Mutating an antibody Fv against Lipoprotein

The target is Lipoprotein: MRWSFFGLVGLMSLSAAAPMASAAEDYAVLIISRERLEVPTNCEIGLYIQDQLAGRLFQEQSTSFNLPAGNVSLRLKLLPGQSPGCLPGLLAPPAQNITLKVGDVRKLRIAQGPEGMYLKPAALEY

The starting Fv, with its heavy chain (HC) and light chain (LC) each numbered sequentially, is: VH: QVQLVQSGAEVKKPGSSVKVSCKASGGTFSNKIIHWVRQAPGQGLEWMGEILPRSGRTDYNQRFKGRVTITADESTSTAYMELSSLRSEDTAVYYCARNEGPETDLAFDIWGQGTLVTVSS VL: DIVMTQTPLSLSVTPGQPASISCRSSQSVLFSNIVNLLHWYLQKPGQSPQLLIYEASNRFSGVPDRFSGSGSGTDFTLKISRVEAEDVGVYYCMQSLEKPYTFGQGTKLEIK

This is the structural model for those sequences.
Amino acid sequence: MRWSFFGLVGLMSLSAAAPMASAAEDYAVLIISRERLEVPTNCEIGLYIQDQLAGRLFQEQSTSFNLPAGNVSLRLKLLPGQSPGCLPGLLAPPAQNITLKVGDVRKLRIAQGPEGMYLKPAALEY
Amino acid sequence: QVQLVQSGAEVKKPGSSVKVSCKASGGTFSNKIIHWVRQAPGQGLEWMGEILPRSGRTDYNQRFKGRVTITADESTSTAYMELSSLRSEDTAVYYCARNEGPETDLAFDIWGQGTLVTVSS
Amino acid sequence: DIVMTQTPLSLSVTPGQPASISCRSSQSVLFSNIVNLLHWYLQKPGQSPQLLIYEASNRFSGVPDRFSGSGSGTDFTLKISRVEAEDVGVYYCMQSLEKPYTFGQGTKLEIK
Repeated sequence: MRWSFFGLVGLMSLSAAAPMASAAEDYAVLIISRERLEVPTNCEIGLYIQDQLAGRLFQEQSTSFNLPAGNVSLRLKLLPGQSPGCLPGLLAPPAQNITLKVGDVRKLRIAQGPEGMYLKPAALEY
Repeated sequence: QVQLVQSGAEVKKPGSSVKVSCKASGGTFSNKIIHWVRQAPGQGLEWMGEILPRSGRTDYNQRFKGRVTITADESTSTAYMELSSLRSEDTAVYYCARNEGPETDLAFDIWGQGTLVTVSS
Repeated sequence: DIVMTQTPLSLSVTPGQPASISCRSSQSVLFSNIVNLLHWYLQKPGQSPQLLIYEASNRFSGVPDRFSGSGSGTDFTLKISRVEAEDVGVYYCMQSLEKPYTFGQGTKLEIK
């Protein structure tokens, strides 16, 4: 699971040596955030990268991933939990595809639209 | 609600520099991108660049190619835009702007009052 | 750079009549087939710009419902269903999909 491994390493690399990590690696940094009450459910939101669960987000959480350059498929799903309504829906929201280039630092924010949850571009905060 | 209050109008000679300030009051400062936008008399709006105060990270419009420097001071909640090697065509109103809520993150829903910079010999 | 082109550049409207302003981008400002990073501002005489519409179609807080935005990709429209005297000013579209962020040239709205 190459990009999942990069995701874990990327969190440490971004924290410890962000400028050198960006310059030295053949990858992009993807930051996903869940802002307070934009999607006002108590459920965890699962982030799937290349169809594999890569992260879980509660309210006000963000996480980052080091990913290979190229096309990346992203999908959001509510994850099972203790709260009522934390069951997978009949249909998950469609996957979103983005293209990453080496050295990109991209931030996406989880938002709620008429057809379900989605990711939209957001300003970097560091 | 956050307000952006800018420094007063300035008259400058060609070749000199100007530094415009933008103070944020009534809210957070360090984690919000501050943008600079200018407007020549009778003309449209032109994005100059941005800063994230917490990190000092900047991005500039290449049209200003090394003449613009944007800085921030977290202790005073103030951003600065410095434009060097001034020319007469730099005569403009200079605005700072930012967003307040997450829905408008990449739009500008809060603007300073503007600072007129006049470059004349 | 993404070039934003507004038409018309000037518009005279009788109070109570509708107005329509077009904004075209040189390349798509639609992110991931879902969100258009296209925004509309009004600059009233002697004032700073103020946000009207964000992400093509969402009215900003406090903006009257006579203002509406539509369009996707490269072609966008701002409509005012019944122009009032307070709507006088210059309207700008802006894209924020990629830097540098760019504005249209502006559309000046006047009352006949």

Every structure and every effect on binding described here comes from computation, not from experiment.

Think of the first mutation, HC Ser55Ile, as a downgrade to predicted binding. In CDR-H2, the serine hydrogen bonds to the backbone of target Tyr126. Isoleucine has no hydroxyl and branches close to the main chain, which may fit poorly here, but the variant cannot be placed reliably enough to tell. The starting design remains the parent sequence.

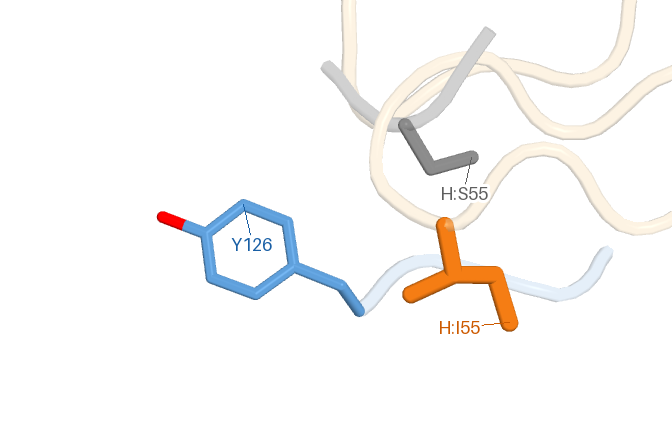
HC Ser55Ile beside target Tyr126, with the old side chain in gray, the new one in orange and the target in blue. Here and below, any dashes link polar atoms that lie close in one sampled model; a bond that most other predictions lack is treated as absent in the text.

Once HC Leu52Val and LC Ser32Thr are made, the modelled interaction is strengthened. In CDR-H2, the shorter valine keeps leucine's contact with target Glu125 but gives up Tyr126. In CDR-L1, threonine retains serine's hydrogen bond to target Gln96 and adds packing against it, plausibly through its extra methyl group. LC Val35 and Glu55 lose their packing against target Lys120. Neither mutation can be credited alone, and both enter the parent sequence.

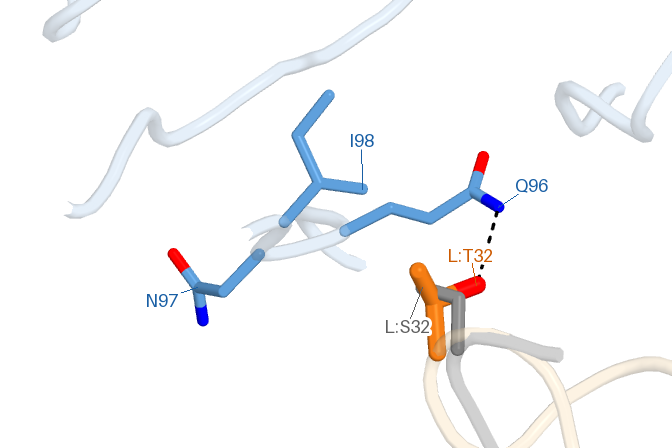
LC Ser32Thr with target Gln96, Asn97 and Ile98.

Swapping in LC Val35Trp is expected to leave the antibody a weaker binder. This CDR-L1 valine rests against target Tyr118, whereas tryptophan reaches Gly113, Lys120 and Pro121 and hydrogen bonds to the Leu119 backbone. However, target Lys120 loses its contacts with the HC Glu103 backbone and LC Phe31, suggesting that the large ring gains ground at its neighbours' expense. Valine stays.

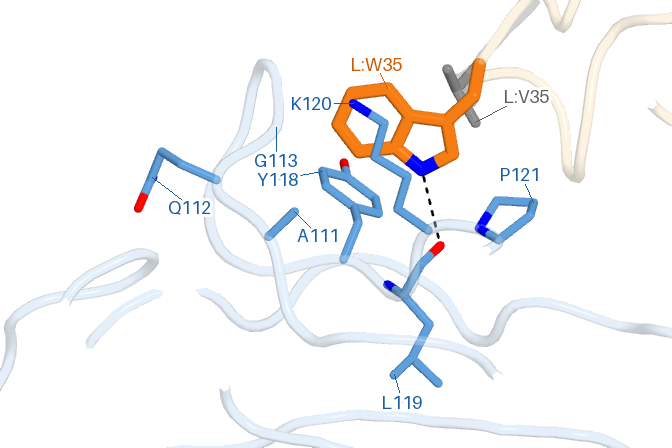
LC Val35Trp with target Gly113 and Tyr118 through Pro121.

With HC Pro102Lys, predicted binding comes out stronger than for the parent sequence. The CDR-H3 proline makes a backbone hydrogen bond to target Arg109, while lysine only grazes Arg36, Glu38 and Arg109. These contacts do not explain the gain, though removing proline's rigid ring might let the loop settle differently. The mutation is carried forward.

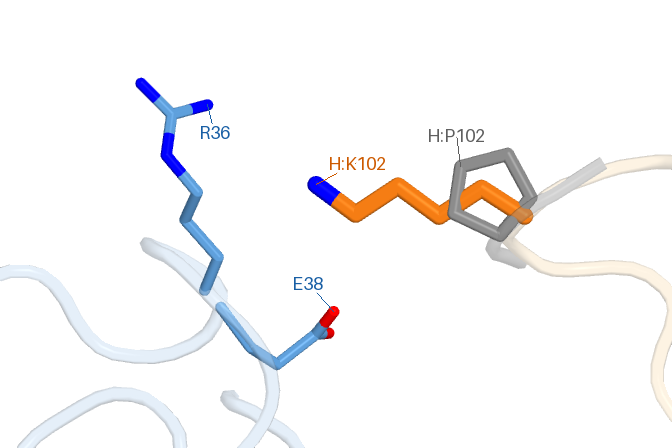
HC Pro102Lys with target Arg36 and Glu38.

Carrying LC Phe31Met, the antibody is essentially unchanged in computed binding. The CDR-L1 phenylalanine lies against target Ile98, Leu108, Lys120 and Pro121. Methionine keeps Ile98 and Pro121 and picks up Arg106, while new contacts appear elsewhere, including a backbone hydrogen bond between LC Thr32 and target Asn97. A flexible hydrophobic side chain seems able to stand in for the ring, but the parent sequence keeps phenylalanine.

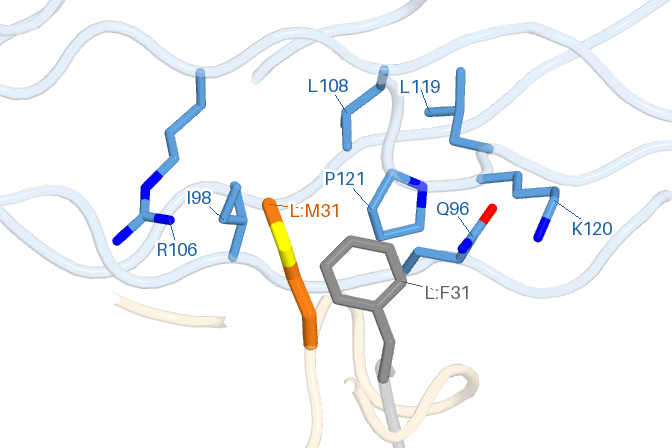
LC Phe31Met with target Ile98, Arg106, Leu108, Lys120 and Pro121.

Set against the parent sequence, LC Ile34Thr is predicted to be roughly equivalent. Both side chains touch target Gln96 and Tyr118 from CDR-L1, so their shared branched shape may matter more than their polarity. The mutation is not adopted.

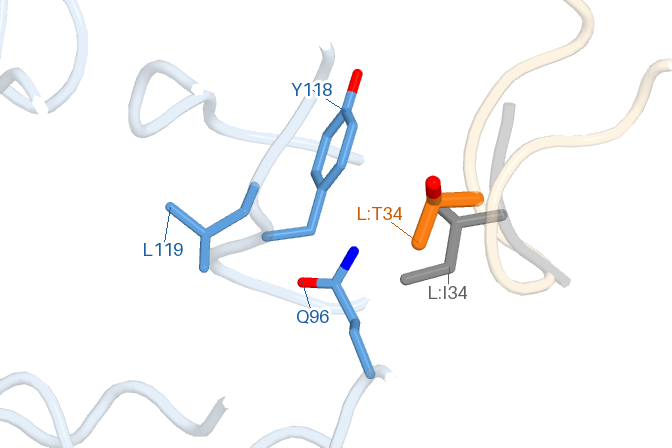
LC Ile34Thr with target Gln96, Tyr118 and Leu119.

Think of HC Ser55Tyr with LC Ile34Val as an upgrade to predicted binding. HC Ser55 by now has no stable target contact, and tyrosine reaches the hydrophobic side chain of target Val105. LC Val34 keeps target Tyr118 but lets go of Gln96. CDR-H1 also engages further: HC Thr28 meets target Glu125, HC Lys32 hydrogen bonds to that residue's backbone, and HC Ile33 meets target Leu124. These gains may outweigh the losses, which include LC Phe31's contact with target Lys120. Both mutations join the parent sequence, their separate contributions unknown.

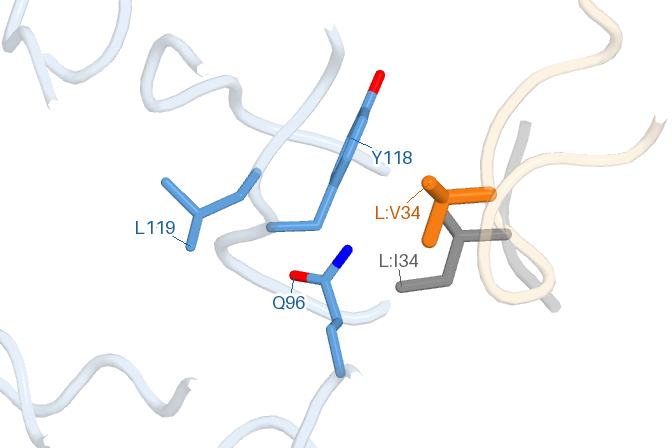
LC Ile34Val with target Gln96, Tyr118 and Leu119.

Once HC Asn31Phe and HC Lys32Leu are made, the modelled interaction is severely undermined. Asparagine sits against target Glu125, whereas phenylalanine only brushes Leu124 and Glu125. Leucine still touches Glu125 but lacks lysine's hydrogen bond to its backbone. Two hydrophobic residues in CDR-H1 probably suit this acidic spot poorly, and neither is kept.

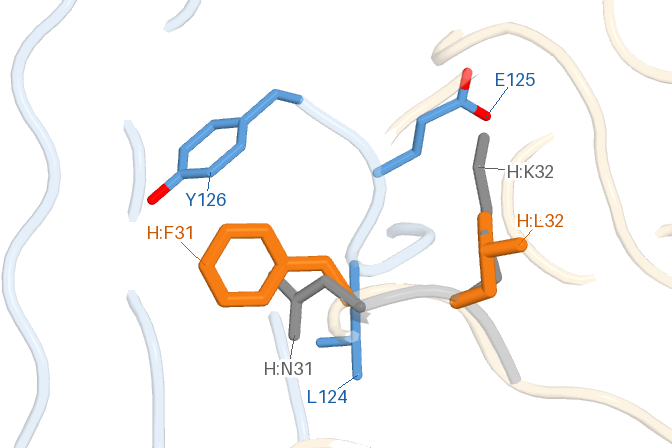
HC Asn31Phe and Lys32Leu with target Leu124, Glu125 and Tyr126.

Swapping in HC Asp105Asn is expected to leave a far weaker binder. This CDR-H3 aspartate forms salt bridges with target Arg109 and Lys120, hydrogen bonds to Tyr126 and the Ala123 backbone, and nestles against Pro121, Ala122 and Tyr126. Asparagine still touches Pro121 and bonds to the Pro121 and Ala122 backbones, but both salt bridges vanish, as does HC Leu106's contact with target Pro121. Because the two side chains are nearly the same size, lost charge is the likeliest cause. Aspartate stays.

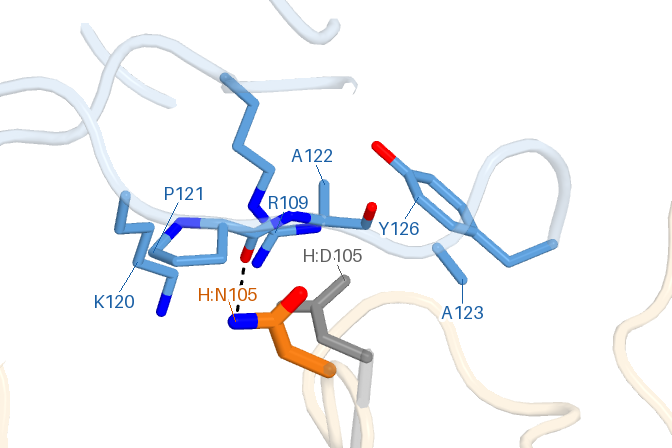
HC Asp105Asn with target Arg109, Lys120 through Ala123, and Tyr126.

With HC Lys32Arg and HC Lys102Leu, predicted binding comes out much weaker than for the parent sequence. Arginine preserves the positive charge but loses the hydrogen bond to target Glu125, which also parts from HC Thr28 and Asn31. Leucine trades contact with target Tyr126 for Glu35 and a backbone hydrogen bond to Arg109. A looser hold on the end of the target chain may explain the drop, although either mutation could be responsible. Both are discarded.

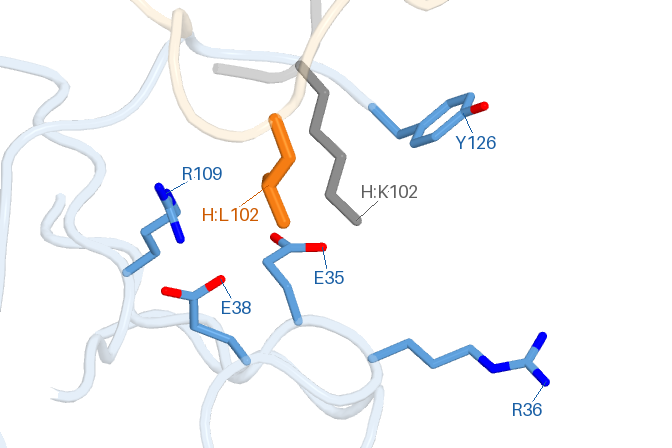
HC Lys102Leu with target Glu35, Arg109 and Tyr126.

Carrying HC Tyr55Ser and LC Thr32Gly, the antibody is impaired in computed binding. Returning to serine removes the contact with target Val105. Glycine hydrogen bonds to target Gln96 through its backbone but has no side chain to pack there. HC Thr28, Lys32 and Val52 also lose their target contacts, and new ones at target Lys120 and Gln96 apparently fail to compensate. The parent sequence stands.

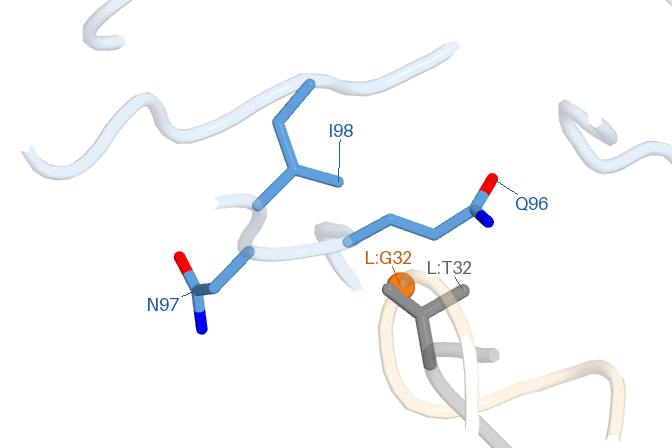
LC Thr32Gly with target Gln96, Asn97 and Ile98.

Set against the parent sequence, HC Asn31Phe alone is predicted to bind far worse. Unlike asparagine, phenylalanine makes no lasting contact with target Glu125, and HC Thr28 and Lys32 lose that residue too. The ring seems to unsettle the surrounding loop. It could thus account for the earlier drop when paired with HC Lys32Leu, whose own effect remains unknown. Asparagine is retained.

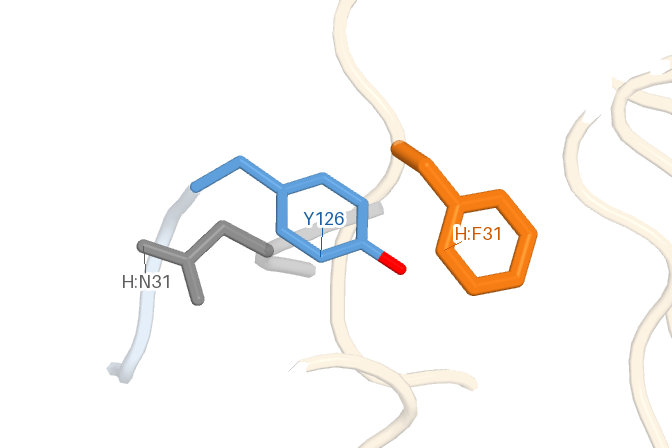
HC Asn31Phe near target Tyr126, with the parent antibody overlaid on the variant's pose.

Think of HC Asn31Tyr with HC Arg57Ser as a downgrade to predicted binding. Tyrosine maintains contact with target Glu125, although HC Lys32 again loses its hydrogen bond there. The CDR-H2 arginine forms a salt bridge with target Asp104, bonds to the Gly103 backbone and lies against Gly103 and Val105. Serine, short and neutral, does none of this. Either loss may contribute, and neither mutation is kept.

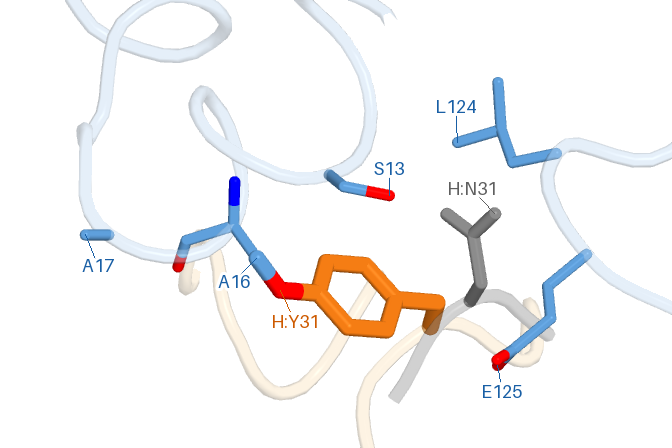
HC Asn31Tyr with target Ser13, Ala16, Ala17, Leu124 and Glu125.

Once HC Arg57His and LC Leu37Met are made, the modelled interaction is greatly weakened. Histidine, shorter and mostly uncharged, loses arginine's contacts with target Gly103 through Val105, and several HC contacts with target Leu124 and Glu125 disappear as well. In CDR-L1, methionine touches target Pro121 just as leucine does. That makes the arginine loss the likelier cause, though it is not tested alone. The parent sequence is unchanged.

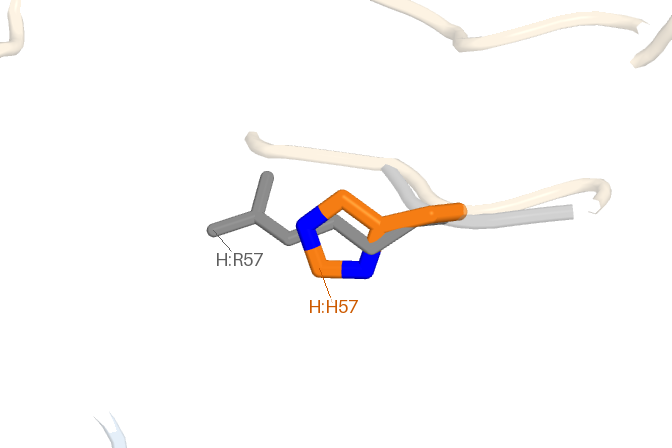
HC Arg57His, with the parent antibody overlaid on the variant's pose and no target residue near enough to draw.

Swapping in HC Asp105Trp and LC Phe31Ile is expected to leave a much weaker binder. Tryptophan removes the charge that pairs with target Arg109 and Lys120 and adds considerable bulk, while isoleucine replaces the ring lying against target Ile98, Leu108 and Pro121. No dependable structure emerges, so the new contacts are unknown, but the result is consistent with a need for negative charge at HC 105. Neither mutation is adopted.

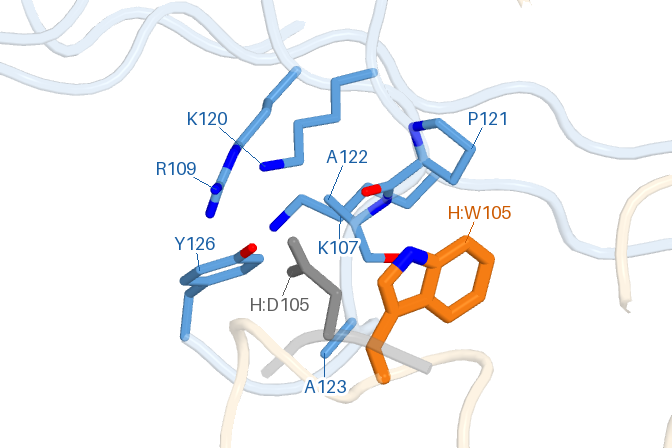
HC Asp105Trp with target Lys107, Arg109, Lys120 through Ala123, and Tyr126.

The best design overall combines HC Leu52Val, Ser55Tyr and Pro102Lys with LC Ser32Thr and Ile34Val. It is predicted to bind far better than the starting Fv, and its interface is modelled with confidence.

Its sequence is: VH: QVQLVQSGAEVKKPGSSVKVSCKASGGTFSNKIIHWVRQAPGQGLEWMGEIVPRYGRTDYNQRFKGRVTITADESTSTAYMELSSLRSEDTAVYYCARNEGKETDLAFDIWGQGTLVTVSS VL: DIVMTQTPLSLSVTPGQPASISCRSSQSVLFTNVVNLLHWYLQKPGQSPQLLIYEASNRFSGVPDRFSGSGSGTDFTLKISRVEAEDVGVYYCMQSLEKPYTFGQGTKLEIK

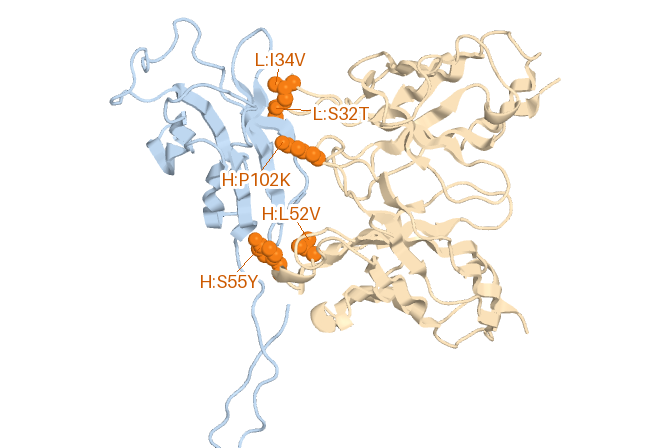
The whole final complex, with the target in pale blue, the antibody in pale orange and the mutated side chains as orange spheres.

Against this target, the predictions favor a compact acidic residue at HC 105, bridging target Arg109 and Lys120, with LC Glu55 also pairing with Lys120. Hydrophobic side chains at HC 106, LC 31 and LC 37 surround target Pro121, and either phenylalanine or methionine serves at LC 31. Small branched residues suit LC 34 beside target Tyr118, and lysine is preferred to proline at HC 102.

On evidence from paired mutations, the predictions also favor HC Arg57 for its reach and charge toward target Asp104, HC Tyr55 against target Val105, HC Val52 against target Leu124, and LC Thr32 for both bonding and packing at target Gln96. Target Glu125 appears best met by the polar pair HC Asn31 and Lys32.

The predictions argue against neutralizing HC Asp105, placing phenylalanine at HC 31, isoleucine at HC 55 or tryptophan at LC 35, and, less certainly, shortening HC Arg57. They favor side chains that fit their own site while leaving the salt bridges and the hold on target Leu124 and Glu125 intact.